Designing a Nanobody Against a Pseudomonas Phage Tail Fiber Assembly Protein

The surface this nanobody covers is a mostly helical face of a Caudovirales tail fiber assembly protein from Pseudomonas, together with an adjoining loop. It mixes hydrophobic side chains with charged and polar ones. All structures and effects described here come from computational modelling, and none is measured.

Target sequence: MKYFARLEGGYVVERLDVDELPPFHESLRWVECEEDVQVGWYQSDASAPLVAPVISLSERGAAERQWRDIEISRVRWLCERHRDEVDLGLATTLSVEQFRELLIHVQALRDWPQSQVFPASEQRPVAPSWLAGAAQ

Starting nanobody (VHH) sequence: QVQLQESGGGLVQAGGSLRLSCAASGSVTSILLMGWYRQAPGKQRELVAHSITGEEPYYADSVKGRFTISRDNAKNTVYLQMNSLKPEDTAVYYCNAAIRVAPGRYTEYWGQGTQVTVSS

In silico complex, binder last:
């Protein structure tokens, strides 16, 4: 069993595990590779090794900002509901203490991209413990 | 490190007034909120009033119209003007603040409390 990768623009676009490579059209670039090579792997030139894609620090930052924006939108919805309930004289779904904690969390989320530990997901601002239940 | 120091408590007759102050000192960069809690003997601590940046002040129903919270951001100080005091207002009053200790991280601080006693 041998392992082959088809390359386009330096990227692996197809894998084939066979004893002998079929006589494909000469315009197709097939190279023998290690078993662990996968679609999406890349080489910078024909003599360079195929390497797994690495999410850059910039890409991790972008993903982390997206997470933060989604989280802010969810938390802001809860704040808006609380304010509406107060304005209408209704019993509020959140206690005043929960609303206070929520506003602190919103501000921490806004600050998150400026943190020294950004974009480490395990170091995200910690939500109030009750928040997971209230989002329902 | 941040410390909160309350002042202005004491003994006052019913119908009287007191003004509490709480100053934050130390490594204070940005204060999101400051507020006042109180605890009477045998009771749970309750929120009396808070001032949050960008929000309207909150007052507990029991103090609305009698108490006014205000902040002096230049001095990192919150005030509680307490008018028309009642014996039911007798409690230890605690200052609380949520302060930015790093980007994305806020910490809550508590004062040691100041006694307010309202006599008939």
């Amino acid at each position: 069993m041998k392992y082959f990768a088809r390359l386009e623009g330096g990227y692996v676009v197809e894998r084939l595990d066979v004893d002998e490579l079929p006589p494909f059209h000469e315009s197709l670039r097939w190279v023998e590779c290690e078993e662990d090579v996968q679609v999406g792997w890349y080489q910078s030139d024909a003599s360079a090794p195929l390497v797994a894609p690495v999410i850059s620090l910039s890409e991790r930052g972008a993903a982390e900002r997206q997470w933060r924006d989604i989280e802010i939108s969810r938390v802001r919805w809860l704040c808006e509901r609380h304010r509406d309930e107060v304005d209408l004289g209704l019993a509020t779904t959140l206690s005043v203490e929960q609303f206070r904690e929520l506003l602190i969390h919103v501000q921490a989320l806004r600050d998150w991209p400026q943190s020294q530990v950004f974009p480490a997901s395990e170091q995200r601002p910690v939500a109030p413990s009750w928040l997971a239940g209230a989002a329902q | 490190q941040v410390q909160l120091q309350e002042s202005g408590g004491g003994l006052v007759q019913a119908g009287g007034s007191l003004r509490l102050s709480c100053a934050a000192s130390g490594s204070v960069t940005s204060i999101l909120l400051m507020g006042w809690y109180r605890q009477a003997p045998g009771k749970q601590r309750e929120l009396v009033a808070h001032s949050i940046t960008g929000e309207e002040p909150y007052y507990a129903d029991s103090v609305k119209g009698r108490f006014t919270i205000s902040r002096d951001n230049a001095k990192n100080t919150v005030y509680l003007q307490m008018n028309s005091l009642k014996p039911e207002d007798t409690a230890v009053y605690y200052c609380n603040a949520a302060i930015r200790v790093a980007p994305g991280r806020y910490t809550e601080y508590w004062g040691q409390g100041t006694q307010v006693t309202v006599s008939s």

Residues are numbered sequentially along each chain, without an antibody numbering scheme. Mutations always refer to the binder, whose variable loops are CDR1, CDR2 and CDR3. Each design is built from and compared with the current lead, which at first is the starting nanobody.

What does Y58S/P103T, spanning CDR2 and CDR3, do to binding?

Prediction: The pair is predicted to weaken binding greatly. In the lead, binder Tyr58 rests against target Val96, and binder Pro103 lies against target Gln114 and Ser115. The variant cannot be placed reliably on the target. Losing an aromatic ring or loosening the loop could each be responsible.

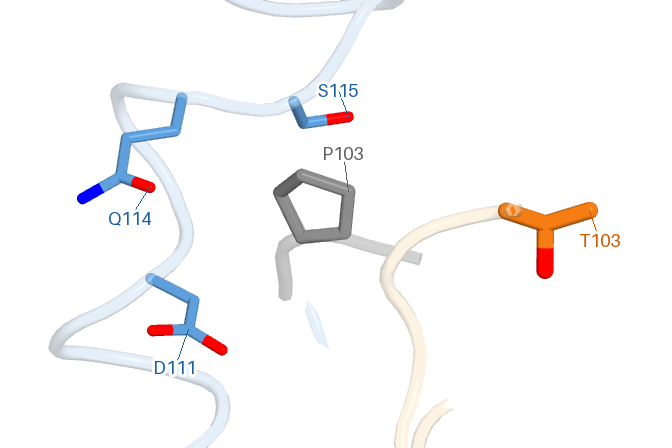
P103T near target Asp111, Gln114 and Ser115, with the variant laid onto the earlier pose and, as in all close-ups, the old side chain gray, the new one orange and target residues blue. In every panel, a dashed line is a polar contact in that particular model; the text counts only contacts that most of the models share.

How does Y58S/Y106G, also in CDR2 and CDR3, compare with the lead?

Prediction: It is predicted to bind far worse. Binder Tyr106 normally lies along target Ile104, Gln107 and Ala108 and hydrogen-bonds to Asp111. Glycine has no side chain for either job, and the ring at binder position 58 is gone too. No dependable pose emerges, so the two losses cannot be weighed separately.

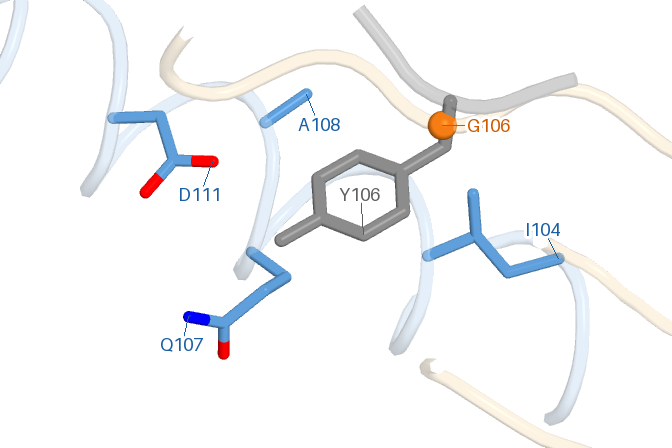
Y106G near target Ile104, Gln107, Ala108 and Asp111, with the variant laid onto the earlier pose.

What follows from N96A/Y106I, both in CDR3?

Prediction: These mutations are computed to be highly unfavorable. Alanine cannot make the hydrogen bond from binder Asn96 to target Arg100. Isoleucine is hydrophobic, but lacks tyrosine's flat ring and cannot hydrogen-bond to target Asp111. Either loss may contribute, and the binding pose is uncertain.

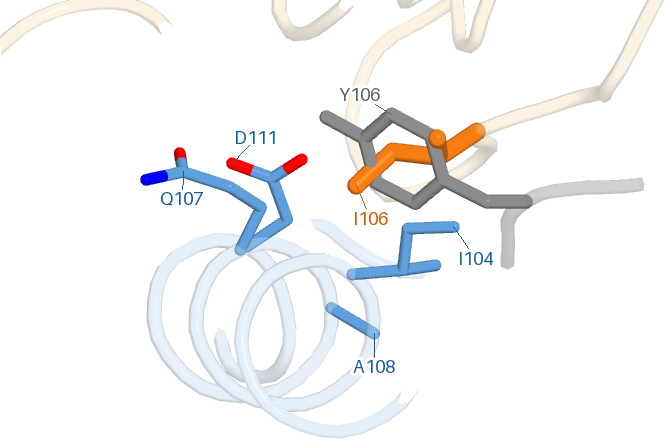
Y106I with target Ile104, Gln107, Ala108 and Asp111.

What is the effect of I52F in CDR2?

Prediction: Binding is predicted to stay about the same. Binder Ile52 touches target Leu103, and the larger phenylalanine reaches Ile104 as well. This hydrophobic patch appears to have room for a ring, but the extra contact brings no clear gain, and the lead is unchanged.

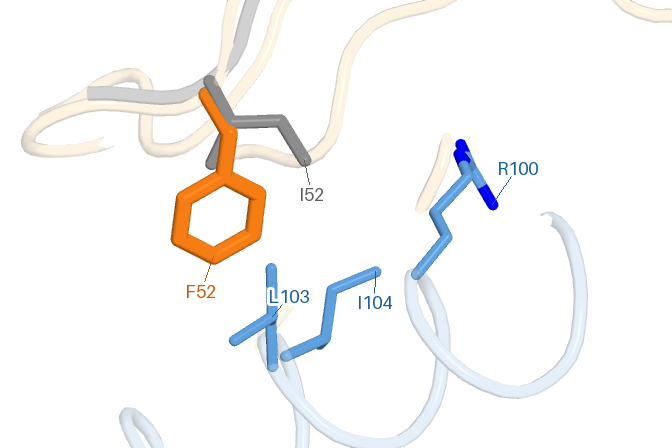
I52F with target Arg100, Leu103 and Ile104.

How does the CDR3 pair N96T/Y106W fare?

Prediction: It is computed to be roughly neutral, so it is not kept. Binder Thr96 only grazes target Arg100, losing the hydrogen bond. Binder Trp106 gives up target Ile104 but keeps Gln107, Ala108 and the hydrogen bond to Asp111. Elsewhere, binder Leu32 gains contact with target Leu103, and binder Tyr37 with target Arg100. Tryptophan probably substitutes for tyrosine because it too combines a ring with a hydrogen-bond donor.

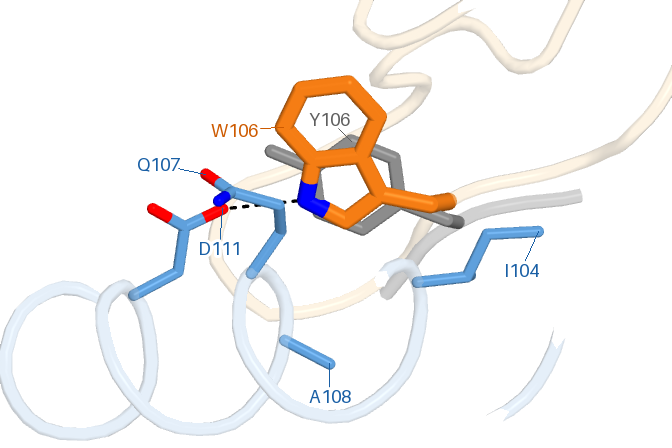
Y106W with target Ile104, Gln107, Ala108 and Asp111.

What does E108D in CDR3 do?

Prediction: It is predicted to leave binding essentially unchanged. The shorter aspartate keeps the salt bridge to target Arg100, while binder Tyr106 adds close contact with target Asp111. Either acid seems able to reach the arginine. The starting nanobody remains the lead.

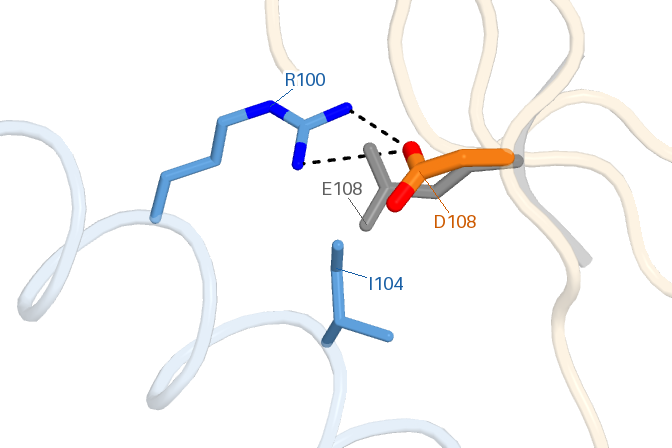
E108D with target Arg100 and Ile104.

What happens with L33Q/I52F, in CDR1 and CDR2?

Prediction: The pair is predicted to improve binding. Binder Leu33 lay against target Arg100 and Ile104, whereas Gln33 hydrogen-bonds to that arginine. Binder Phe52 covers target Leu103 and Ile104. Binder Tyr37 gains a hydrogen bond to target Arg100 as binder Asn96 loses its own, and binder Tyr106 settles against target Asp111. Since I52F alone was neutral, the gain likely comes from glutamine, perhaps with phenylalanine covering the surface that leucine vacates. Both mutations enter the current lead.

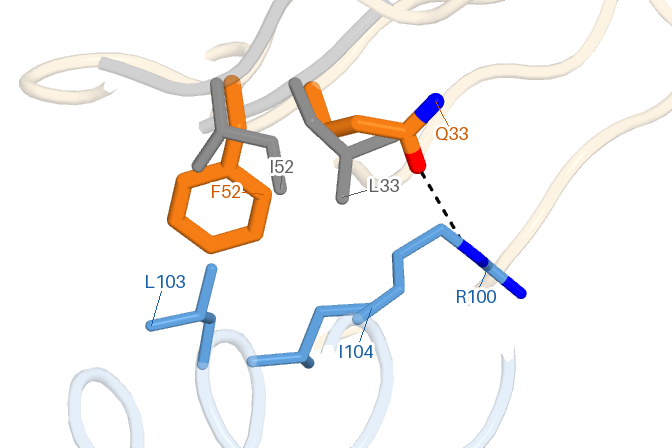
L33Q/I52F with target Arg100, Leu103 and Ile104.

How does P103N/Y106R in CDR3 affect the complex?

Prediction: It is predicted to impair binding severely, and no trustworthy pose is found. Binder Pro103 had touched target Gln114 and Ser115, and binder Tyr106 had covered target Ile104, Gln107, Ala108 and Asp111. Arginine might in principle pair with that aspartate, but it lacks an aromatic face to lay along the helix. The loss of proline may also matter.

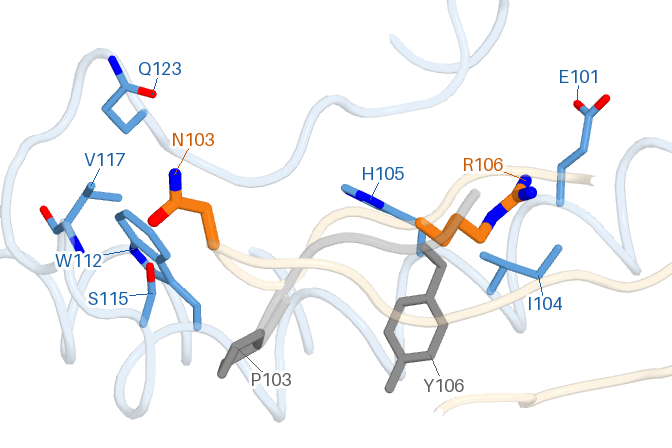
P103N/Y106R near target Glu101, Ile104, His105, Trp112, Ser115, Val117 and Gln123, with the variant laid onto the earlier pose.

What is the effect of A102R in CDR3?

Prediction: This mutation is predicted to strengthen binding. Binder Ala102 has no lasting contact with the target, but arginine reaches into the target's loop and hydrogen-bonds to Gln123. Binder Pro103 gains contact with target Asp111 and a backbone hydrogen bond to Ser115, although binder Gly104 loses its backbone bond to Asp111. A long side chain with a polar tip appears to extend the interface usefully. A102R joins the current lead.

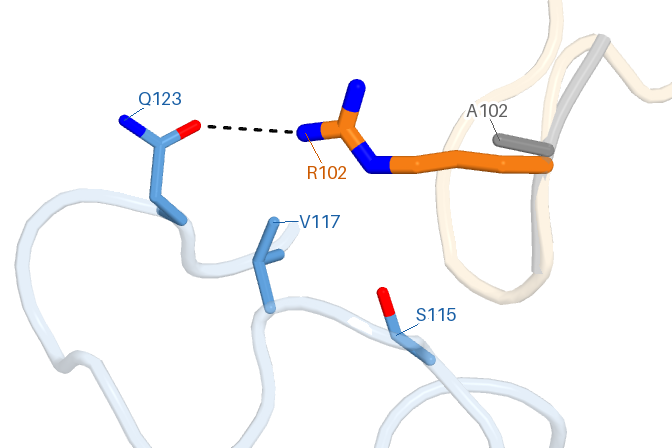
A102R with target Ser115, Val117 and Gln123.

How does Y58I in CDR2 compare with the lead?

Prediction: It is predicted to bind much worse. Isoleucine retains target Val96 and adds Phe99, while binder Gln33 gains close contact with target Arg100 and binder Asn96 regains its hydrogen bond there. The backbone bond from binder Pro103 to target Ser115 is lost, but the contacts do not readily explain so large a drop. Together with the Y58S designs, this suggests that tyrosine offers something smaller side chains lack.

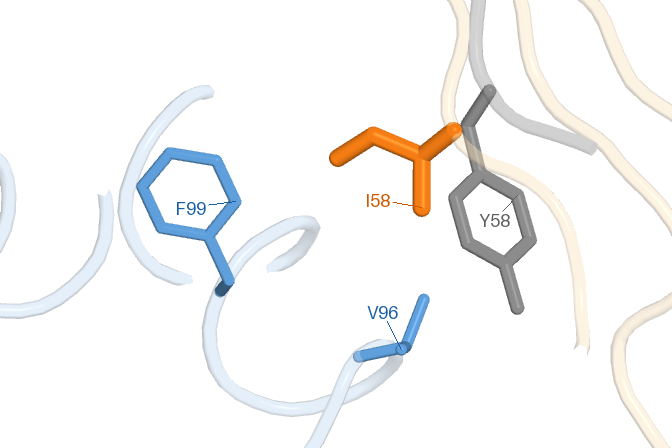
Y58I with target Val96 and Phe99.

What does the CDR2 pair H50E/E55L do?

Prediction: It is computed to be strongly unfavorable, leaving the pose unresolved. In the lead, binder His50 sits against target Arg100, and binder Glu55 forms a salt bridge with target Arg83 while touching Leu103. Leucine cannot keep that bridge, and offering an acid to target Arg100 evidently does not rescue the design. Neither mutation is tested alone.

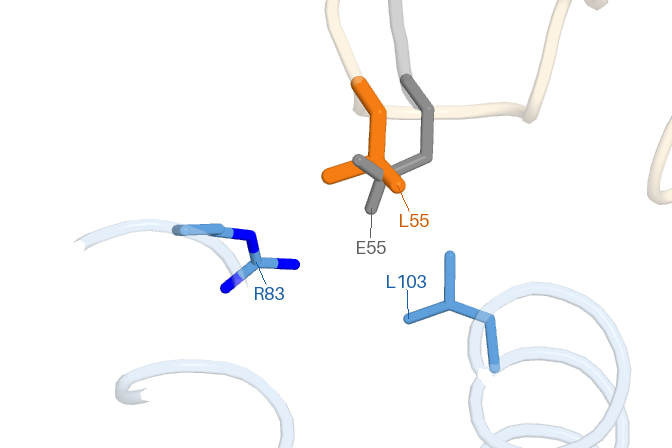
E55L with target Arg83 and Leu103.

What follows from G104F/E108D in CDR3?

Prediction: Binding is predicted to weaken sharply. Binder Gly104 lies in light contact with target Ala108, Asp111, Trp112 and Pro125, but phenylalanine ends up against Ser115, Gln116 and Val117 instead. Binder Arg102 loses its bond to target Gln123, and binder Pro103 leaves target Asp111. At target Arg100, binder Asp108 keeps the salt bridge, Gln33 and Asn96 gain interactions, and Tyr37 loses its hydrogen bond. E108D was neutral earlier, so the likelier cause is a bulky ring displacing the CDR3 tip.

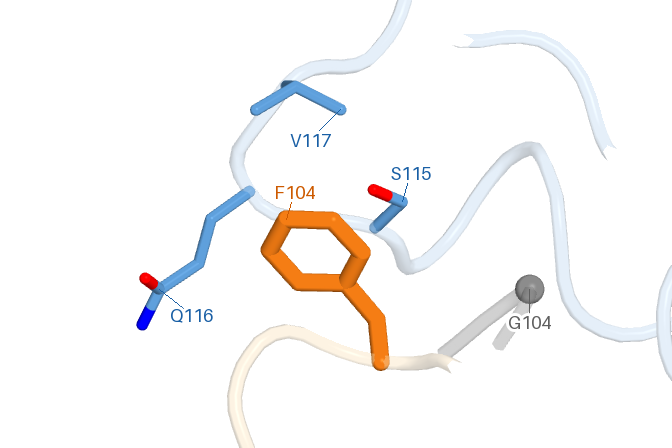
G104F with target Ser115, Gln116 and Val117, with the old binder laid onto the new pose.

How does P103L/E108D, again in CDR3, fare?

Prediction: The pair is computed to be favorable. Like proline, binder Leu103 touches target Asp111, Gln114 and Ser115 and makes a backbone hydrogen bond to Ser115. Binder Asp108 keeps the salt bridge to target Arg100, and binder Gln33 gains close contact with that arginine. Binder Gly104 recovers its backbone bond to target Asp111. Leucine may let the loop seat more comfortably, though the earlier neutral E108D result does not exclude a joint effect. Both mutations pass into the current lead.

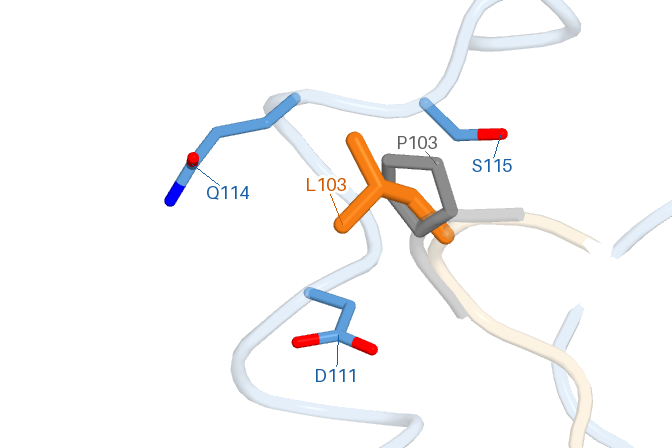
P103L with target Asp111, Gln114 and Ser115.

What happens when R102A/L103P restores the starting residues at these CDR3 positions?

Prediction: The design is predicted to bind worse. Alanine gives up binder Arg102's contact with target Val117 and its hydrogen bond to Gln123. Proline keeps target Gln114 and Ser115 but loses Asp111 and the backbone bond to Ser115. Binder Arg100 regains a salt bridge with target Asp111 and a hydrogen bond to Gln114, as in the starting design, yet these apparently do not compensate.

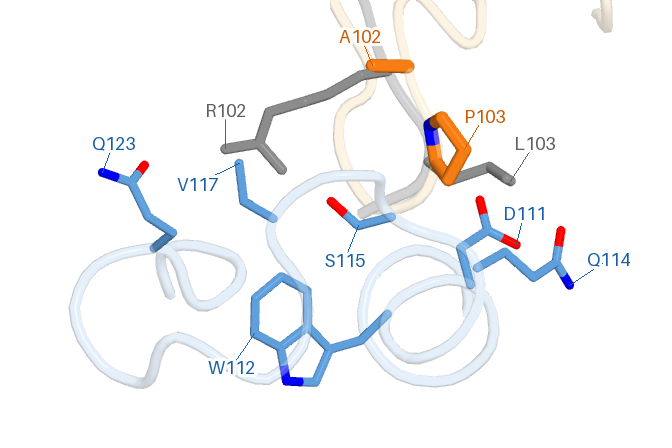
R102A/L103P with target Asp111, Trp112, Gln114, Ser115, Val117 and Gln123.

What is the effect of L32V/N96S, in CDR1 and CDR3?

Prediction: These mutations are predicted to impair binding. Binder Leu32 spans target Ile104 and Gln107, while the shorter valine reaches only Gln107. Binder Ser96 loses the faint contact that asparagine had with target Arg100. Reduced hydrophobic coverage is a plausible cause, but the two changes are not separated.

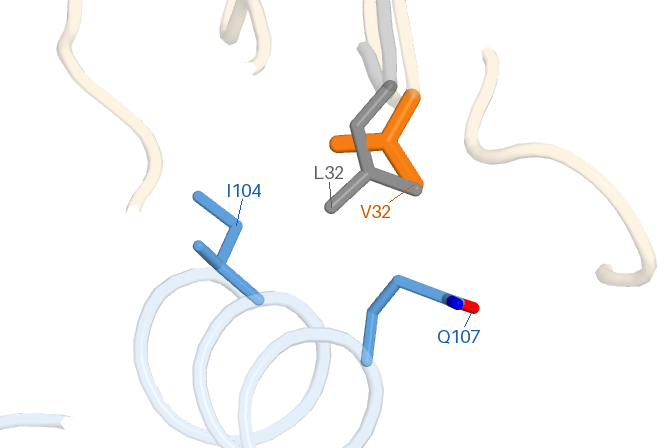
L32V with target Ile104 and Gln107.

What does R102Y in CDR3 do to binding?

Prediction: It is predicted to weaken binding substantially. Tyrosine merely brushes target Gln116, abandoning Val117 and Gln123. Binder Leu103 and Gly104 both lose their interactions with target Asp111, and binder Tyr37 loses close contact with target Glu97. With alanine also inferior here, the position seems to need arginine's flexible reach and polar tip more than bulk.

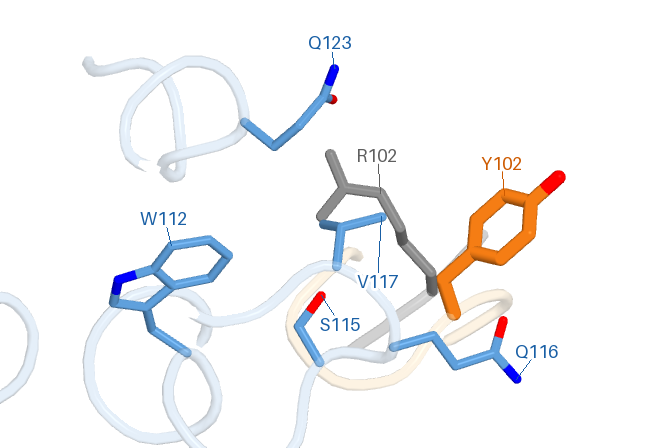
R102Y with target Trp112, Ser115, Gln116, Val117 and Gln123.

How does the CDR1 pair L32A/Q33W compare with the lead?

Prediction: It is computed to be very unfavorable, and no credible pose results. Alanine is probably too short to cover target Ile104 and Gln107 as binder Leu32 does. Tryptophan replaces the glutamine that hydrogen-bonds to target Arg100 and may crowd that site. Either change could account for the outcome.

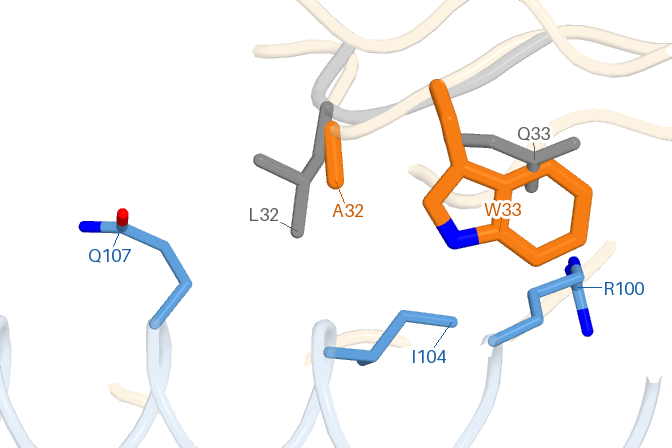
L32A/Q33W near target Arg100, Ile104 and Gln107, with the variant laid onto the earlier pose.

The best design overall carries L33Q/I52F/A102R/P103L/E108D. It is predicted to bind far better than the starting nanobody, and its interface is modelled with confidence.

Final sequence: QVQLQESGGGLVQAGGSLRLSCAASGSVTSILQMGWYRQAPGKQRELVAHSFTGEEPYYADSVKGRFTISRDNAKNTVYLQMNSLKPEDTAVYYCNAAIRVRLGRYTDYWGQGTQVTVSS

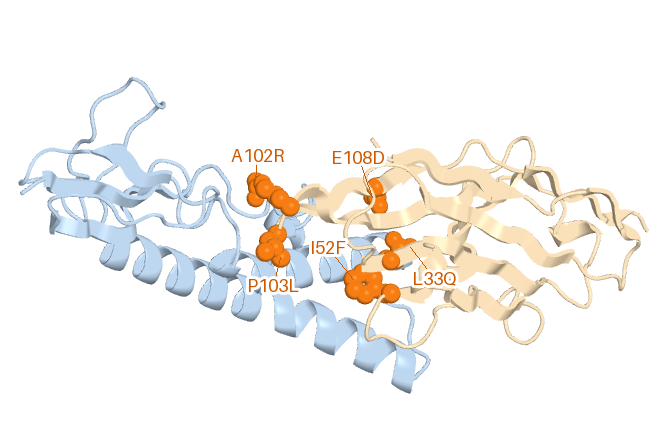
The whole final complex, with the target pale blue, the binder pale orange and the side chains that differ from the start as orange spheres.

On the helical face, the predictions favor surrounding target Arg100 with polar partners: glutamine at binder position 33, His50 alongside, and either acid at 108. They favor hydrophobic cover for target Leu103 and Ile104 from binder Leu32 and Phe52, and an aromatic hydrogen-bond donor at binder position 106 facing target Asp111. Binder Tyr58 is best retained against target Val96. The best design also keeps binder Glu55 paired with target Arg83, and framework Tyr37 bonded to target Glu97.

Toward the target's loop, the predictions favor binder Arg102 reaching target Val117 and Gln123, followed by binder Leu103 and Gly104, whose backbones bond to target Ser115 and Asp111. They disfavor isoleucine at binder position 58, alanine or tyrosine at 102, and probably bulk at 104. Shortening Leu32, enlarging Gln33, removing the charge at 55 or losing the ring at 106 also looks risky, although each appears only alongside another mutation.